# Side-chain swaps in a minibinder against ANASTE_01665

The target was the nucleoid-associated protein ANASTE_01665 from Anaerofustis stercorihominis. Its binding site was mostly helical and rich in methionine, with a leucine-bearing stretch near the C-terminus.

Target sequence: MAKGRMNGMGGGNMQGMMKQMQKMQADMERMQKELEETNYEATSGGGAVKAVVSGEKLVQSIEVDPDMLKEEDAEIICDMIAAAVNEALNKASSDANSKMGSLTGGLGGLNIPGL

Starting binder, 94 residues: GAAARARGRARGGTRRGRRRRRRRRRRRRRARLRRMIAMLKQMLKILEKMLKILRKLGVAGADALIAKIKQIKRAYRRQIRRLEDALAREERDD

The predicted pose of the binder on its target:
């Protein structure tokens, strides 16, 4: 009879769960810092345009071959810039999604504590 | 005699001893409730920090994780309310 009275054991389960949540939160901060420190680059137009973006999805630089500026109209150059930026952003997103995948299992382990 | 009184204390105690044990059990229960409430509130703070990071990163799948964390936060708030109500009843029924 006494053994059955320990239903809803609190502190121990909650303490372990809180440790898991603290570790998860710390891992997320580490991932955020790693992404902030990583740049991604891509080119378009056979190398005529180069774009660099950060893991926070901020455009850091765009470089355009000056000869291309003389030979192409603005619409084509802008399309090349968009293509390079979008490709660099895709690389950033792929890396972030890969790192996020490492965290998904941890959140799946979070349980609602009982009384 | 004296031996019977000693055995009575060992088996269930006196009326004063039984009252003291009941008061101690209620005090321990109130303390347990307060600790559980405090821990749940701390877990809510951790979850809020996680939400802030997820919103800032904007990664694919973040919406699903954000929704799950919000669901867990709602469950913890409900549990806190239940525990606070139970604690208030313990303090009032004395």
């Amino acid at each position: 009879m006494a053994k059955g009275r320990m239903n809803g054991m609190g502190g121990g389960n909650m303490q372990g769960m809180m440790k898991q949540m603290q570790k998860m939160q710390a891992d997320m901060e580490r991932m955020q810092k790693e992404l902030e420190e990583t740049n991604y680059e891509a080119t378009s137009g056979g190398g005529a345009v180069k774009a660099v973006v950060s893991g926070e999805k901020l455009v850091q630089s765009i470089e355009v071959d000056p000869d291309m500026l003389k030979e192409e109209d603005a619409e084509i150059i802008c399309d090349m810039i968009a293509a390079a930026v979008n490709e660099a952003l895709n690389k950033a997103s792929s890396d972030a999604n890969s790192k996020m995948g490492s965290l998904t299992g941890g959140l799946g382990g979070l349980n609602i504590p009982g009384l | 005699g004296a031996a019977a009184r000693a055995r009575g204390r060992a088996r269930g105690g006196t009326r004063r001893g039984r009252r003291r044990r009941r008061r101690r059990r209620r005090r321990r229960r109130r303390a347990r409730l307060r600790r559980m409430i405090a821990m749940l509130k701390q877990m809510l703070k951790i979850l809020e920090k996680m939400l802030k990071i997820l919103r800032k990163l904007g990664v694919a799948g973040a919406d699903a994780l954000i929704a799950k964390i919000k669901q867990i936060k709602r469950a913890y708030r409900r549990q806190i309310r239940r525990l606070e109500d139970a604690l208030a009843r313990e303090e009032r029924d004395d």

All structures and binding effects described here were computed, and none was measured.

At the start, the binder's second helix ran along the target from Met14 to Glu36, while its third helix reached target Asn97, Leu107 and the tail beyond. Each design below was built from, and compared with, the best one so far, which I call the template.

## Glutamate in place of Arg32

Glutamate in place of binder Arg32 was predicted to be neutral. The swap reversed a charge on the second helix, but neither side chain kept steady contact with the target, which probably explains the indifference. The starting design remained the template.

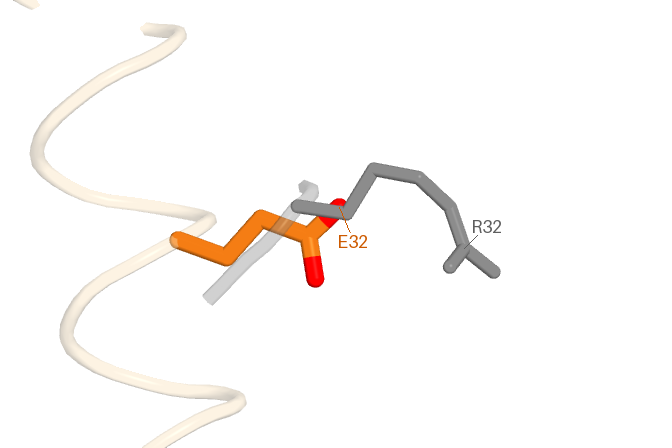
Glutamate in place of Arg32, with the old side chain gray and the new one orange; target residues, blue in these close-ups, are too distant to appear. Only one of the repeated predictions is pictured each time, with dashes for its possible hydrogen bonds; the text follows the consensus of the predictions, so the two can differ.

## Arginine in place of Lys49

With arginine in place of binder Lys49, the model made binding neither more nor less likely. Both long, positive side chains lay against target Gln25, so the chemistry changed little, although binder Met39 lost touch with target Met18. The swap was not kept.

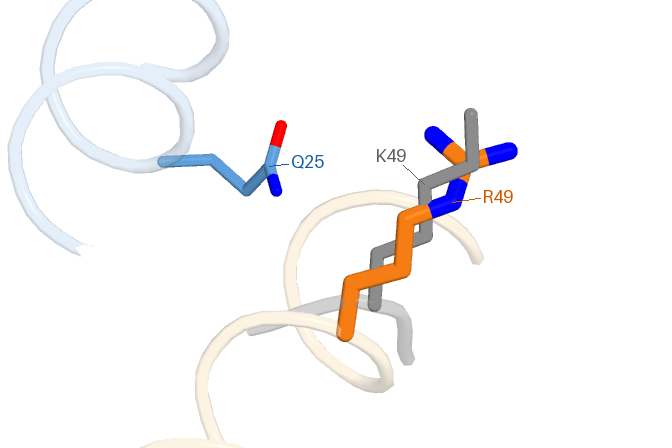
Arginine in place of Lys49, beside target Gln25.

## Leucine in place of Met36, phenylalanine in place of Ile46

Leucine in place of binder Met36, together with phenylalanine in place of Ile46, was predicted to be deleterious. Position 36 only grazed target Met14 either way. Ile46 had nestled against target Met21, Gln22 and Gln25, and the ring kept these while adding Met18. Farther off, binder Tyr76 left target Pro113.

A rigid ring may have been too bulky in the middle of the interface, but the swaps were not separated. Both were dropped despite the added contact.

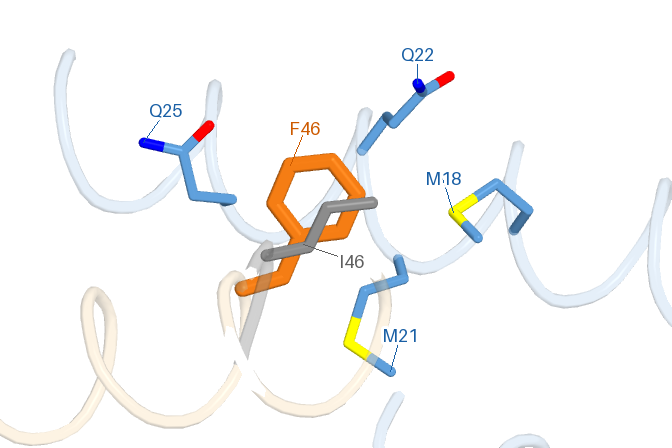
Phenylalanine in place of Ile46, with target Met18, Met21, Gln22 and Gln25.

## Leucine in place of Ile69, histidine in place of Tyr76

Leucine in place of binder Ile69 and histidine in place of Tyr76 were predicted to be tolerated as a pair. On the third helix, Ile69 had touched target Leu107 and Tyr76 had touched Pro113, whereas neither replacement found a steady partner. Those contacts may have been worth little, or a new one between binder Met43 and target Met14 may have compensated. The template was unchanged.

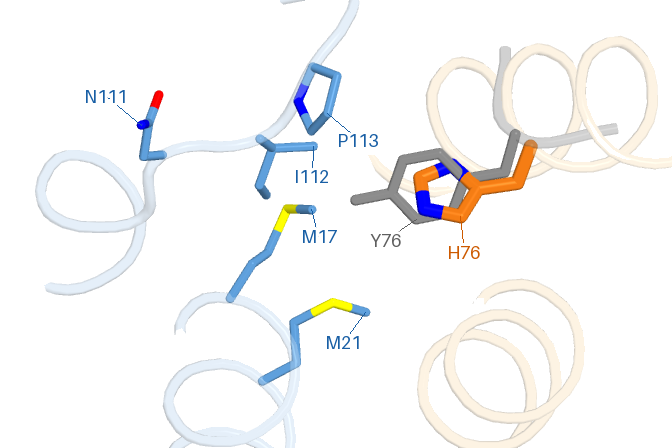
Histidine in place of Tyr76, near target Met21, Ile112 and Pro113.

## Arginine in place of Lys56, leucine in place of Lys68

This design had arginine in place of binder Lys56 and leucine in place of Lys68, and its expected affinity stayed level. The salt bridge from Lys56 to target Glu36 disappeared, with arginine merely brushing target Gln32. Leu68 made a hydrophobic contact with target Leu107 that the lysine had lacked. Gain and loss might have cancelled, or both might have been minor. Neither swap was retained.

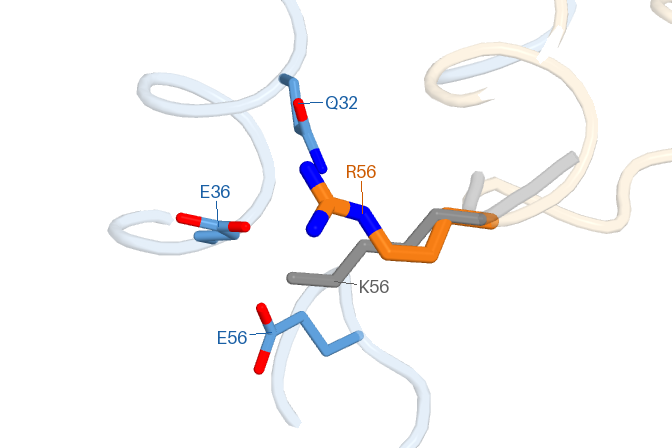
Arginine in place of Lys56, with target Gln32, Glu36 and Glu56.

## Isoleucine in place of Leu57, arginine in place of Ala67

Isoleucine in place of binder Leu57, combined with arginine in place of Ala67, was predicted to be beneficial. At the end of the second helix, Leu57 had rested on target Gln32, and isoleucine also reached the hydrophobic Leu35 and Met100. Position 67 had no steady partner before or after. Nearby, the backbone hydrogen bond to target Asn97 moved from binder Ala60 to Gly61, and binder Lys68 settled on target Leu107.

A better fit of the differently branched isoleucine is a plausible reason, though an indirect effect of Arg67 cannot be excluded. Both swaps went into the new template.

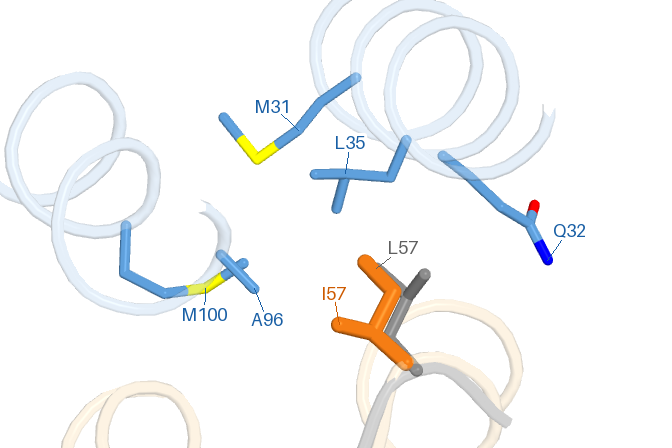
Isoleucine in place of Leu57, among target Gln32, Leu35 and Met100.

## Tyrosine in place of Arg29

Tyrosine in place of binder Arg29 was predicted to be neutral. Arginine had skimmed target Met6, while the ring lay against both Lys3 and Met6, and binder Arg32 and Leu33 joined in at Met6. The target's glycine-rich N-terminus may be too flexible to reward such contacts. The swap was left out.

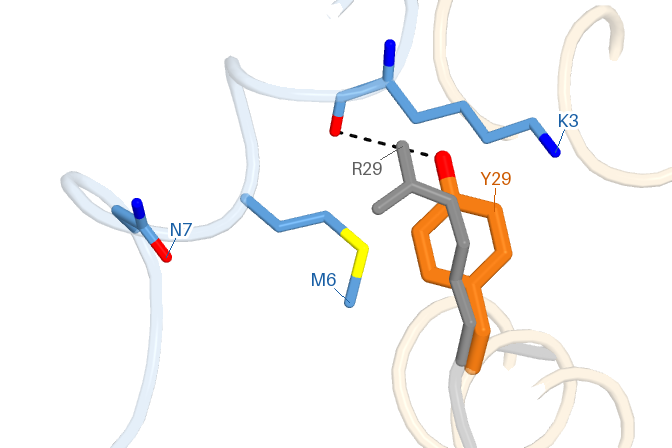
Tyrosine in place of Arg29, near target Lys3, Met6 and Asn7.

## Valine in place of Met50, histidine in place of Lys56

Valine in place of binder Met50, along with histidine in place of Lys56, was expected to reduce affinity. Met50 had stretched across target Met24, Gln25 and Met28, and the shorter valine missed Met24. Histidine gave up the salt bridge to target Glu36, and the binder's hydrogen bond to target Asn97 also vanished.

Since the design with Arg56 had lost that bridge without a net penalty, suspicion falls on valine, which leaves space unfilled and suits helices less well than methionine. It was not tested alone, however, and both swaps were discarded.

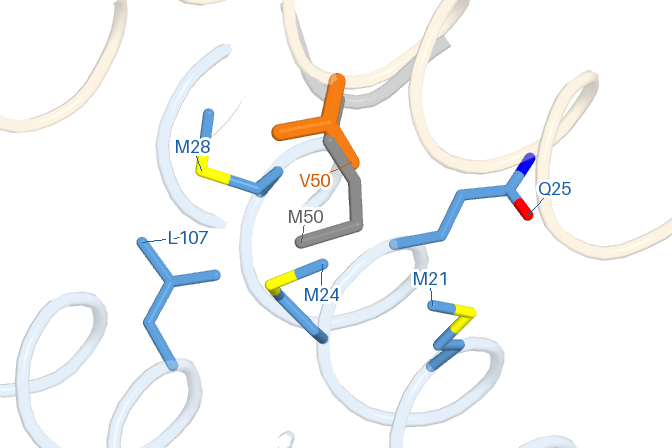
Valine in place of Met50, with target Met21, Met24, Gln25, Met28 and Leu107.

## Phenylalanine in place of Leu54, methionine in place of Tyr76

With phenylalanine in place of binder Leu54 and methionine in place of Tyr76, the binder was less likely to bind, by the model. Both positions kept the target partners they had in the template: Met28 and Met100 for 54, Met21 and Ile112 for 76. The losses came elsewhere, as binder Ile57, Val59 and Lys68 parted from target Leu35, Ala96 and Leu107, respectively.

The larger ring at 54 may have pushed its neighbors away, but the contacts do not establish which swap was responsible. Neither was kept.

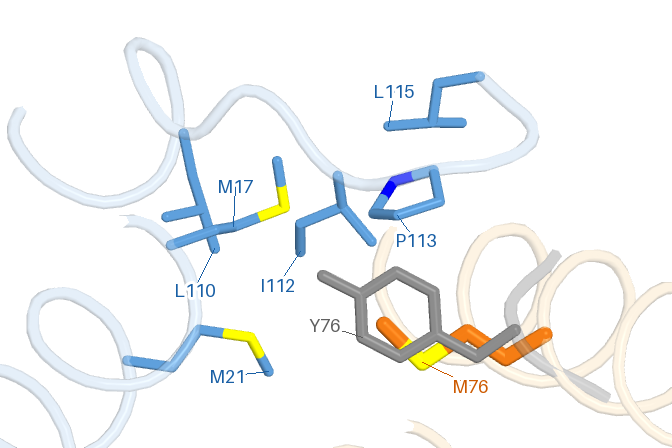
Methionine in place of Tyr76, with target Met21, Ile112 and nearby tail residues.

## Tyrosine in place of Arg29, leucine in place of Ile69

Pairing tyrosine in place of binder Arg29 with leucine in place of Ile69 left predicted affinity about the same. This time the tyrosine had no steady partner, suggesting that its earlier hold on the target's N-terminus was loose. Leu69 again failed to maintain contact with target Leu107 and only grazed Leu110. The template stood.

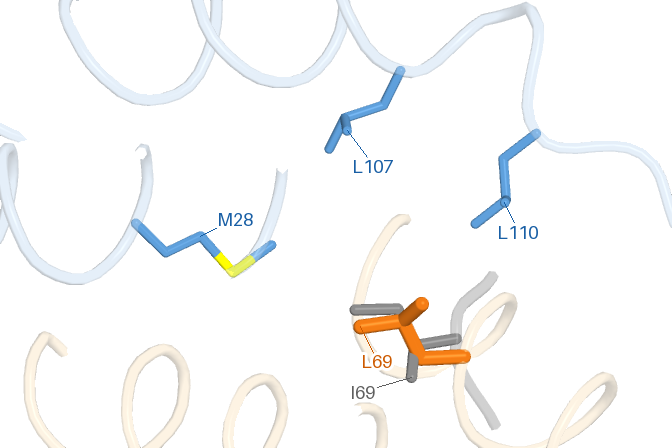
Leucine in place of Ile69, near target Met28, Leu107 and Leu110.

## Phenylalanine in place of Leu83

Phenylalanine in place of binder Leu83 was predicted to be tolerated. Far along the third helix, neither residue steadily touched the target, so the extra hydrophobic surface presumably had nothing to cover. Leucine stayed.

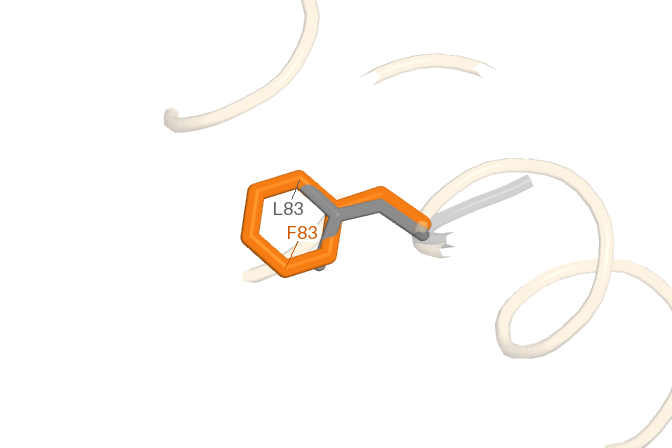
Phenylalanine in place of Leu83, with no target residue close enough to draw.

## Phenylalanine in place of Leu40

A design with phenylalanine in place of binder Leu40 was about as likely to bind as the template, by the model. The ring preserved leucine's contact with target Met14 and extended to Ile112. There seemed to be room for an aromatic group here but no reward for it, and it was not adopted.

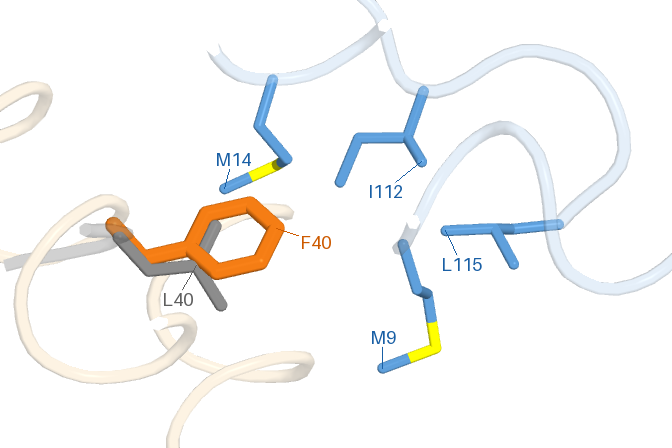
Phenylalanine in place of Leu40, with target Met9, Met14, Ile112 and Leu115.

## Isoleucine in place of Leu65, leucine in place of Ala75

Isoleucine in place of binder Leu65, plus leucine in place of Ala75, was predicted to be neutral. Leu65 had lain against target Met100, Leu103 and Leu107, whereas isoleucine met Thr104 instead. Position 75 traded a glancing contact with target Leu115 for one with Asn111. The contacts do not explain why giving up that hydrophobic packing cost so little. Neither swap was carried forward.

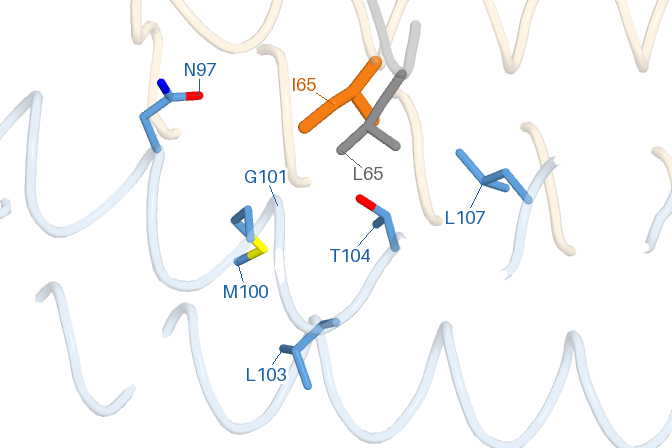
Isoleucine in place of Leu65, among target Met100, Leu103, Thr104 and Leu107.

## Tryptophan in place of Met36, tyrosine in place of Leu40

Tryptophan in place of binder Met36 and tyrosine in place of Leu40 were together expected to leave affinity much as it was. In the template, Met36 had touched target Met9 and Met14, but tryptophan, for all its size, only skimmed Met14. Tyr40 held on to target Met14 and added Pro113. This end of the interface appeared to accommodate bulk without profiting from it, and the template was retained.

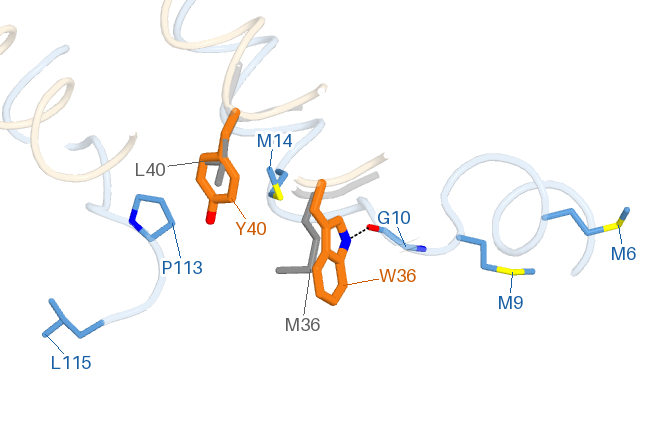
Tryptophan in place of Met36 and tyrosine in place of Leu40, near target Met9, Met14 and Pro113.

## Methionine in place of Gln42

Methionine in place of binder Gln42 was predicted to be neutral. Both residues leaned on target Met18, suggesting that the similarly long glutamine already supplied the useful packing despite its polar tip. Glutamine was kept.

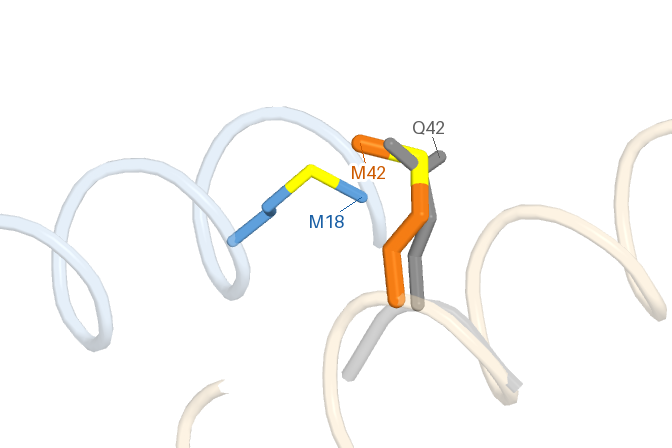
Methionine in place of Gln42, beside target Met18.

## Phenylalanine in place of Ala62

Phenylalanine in place of binder Ala62 was expected to enhance affinity. Near the start of the third helix, alanine had hardly reached target Met100, while the ring covered Ala96, Asn97 and Met100. Binder Val59 shifted from target Ala96 and Asn97 to Ser93, and binder Ile57 let go of target Leu35.

As the only swap, phenylalanine earned the credit, probably by filling space that a methyl group could not and laying its flat face against the target helix. This design became the template.

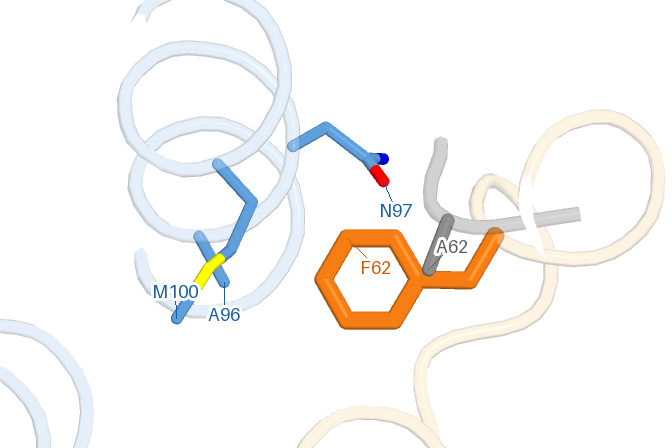
Phenylalanine in place of Ala62, against target Ala96, Asn97 and Met100.

## The best design and what the target wanted

That last template, carrying Ile57, Phe62 and Arg67, was the best overall. It was predicted to be far more favorable than the starting binder, with a confidently modelled interface.

Final sequence: GAAARARGRARGGTRRGRRRRRRRRRRRRRARLRRMIAMLKQMLKILEKMLKILRKIGVAGFDALIRKIKQIKRAYRRQIRRLEDALAREERDD

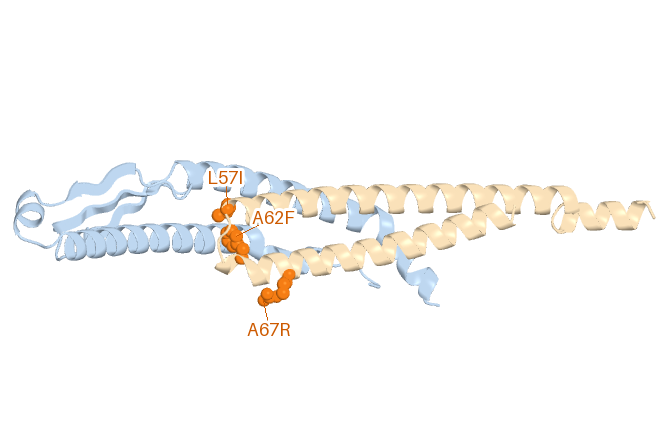
The final complex, with the target pale blue, the binder pale orange and side chains that differ from the start as orange spheres.

The predictions favored a continuous aliphatic stripe along the binder's second helix. Met39, Leu40, Met43, Ile46, Leu47, Met50, Ile53 and Leu54 covered the target's methionines from Met14 to Met28, although several were never varied. On the third helix, binder Leu65, Lys68 and Ile69 met target Leu107 and Tyr76 met Met21 and Ile112, with some tolerance for substitution.

Both predicted gains involved the area around target Met100. The model favored an aromatic ring at binder position 62, and isoleucine at 57 when accompanied by Arg67. Changing the long polar residues at binder 42 and 49, adding bulk at 36 and 40, reaching for the target's N-terminus, or altering the noncontacting positions 32 and 83 brought no predicted benefit.

The predictions argued against phenylalanine at binder 46 or 54 and valine at 50, with the caveat that each was tried only beside another swap. Overall, they favored leaving the central aliphatic side chains at their existing size and adding bulk where a small residue fell just short of the target's hydrophobic helical surface.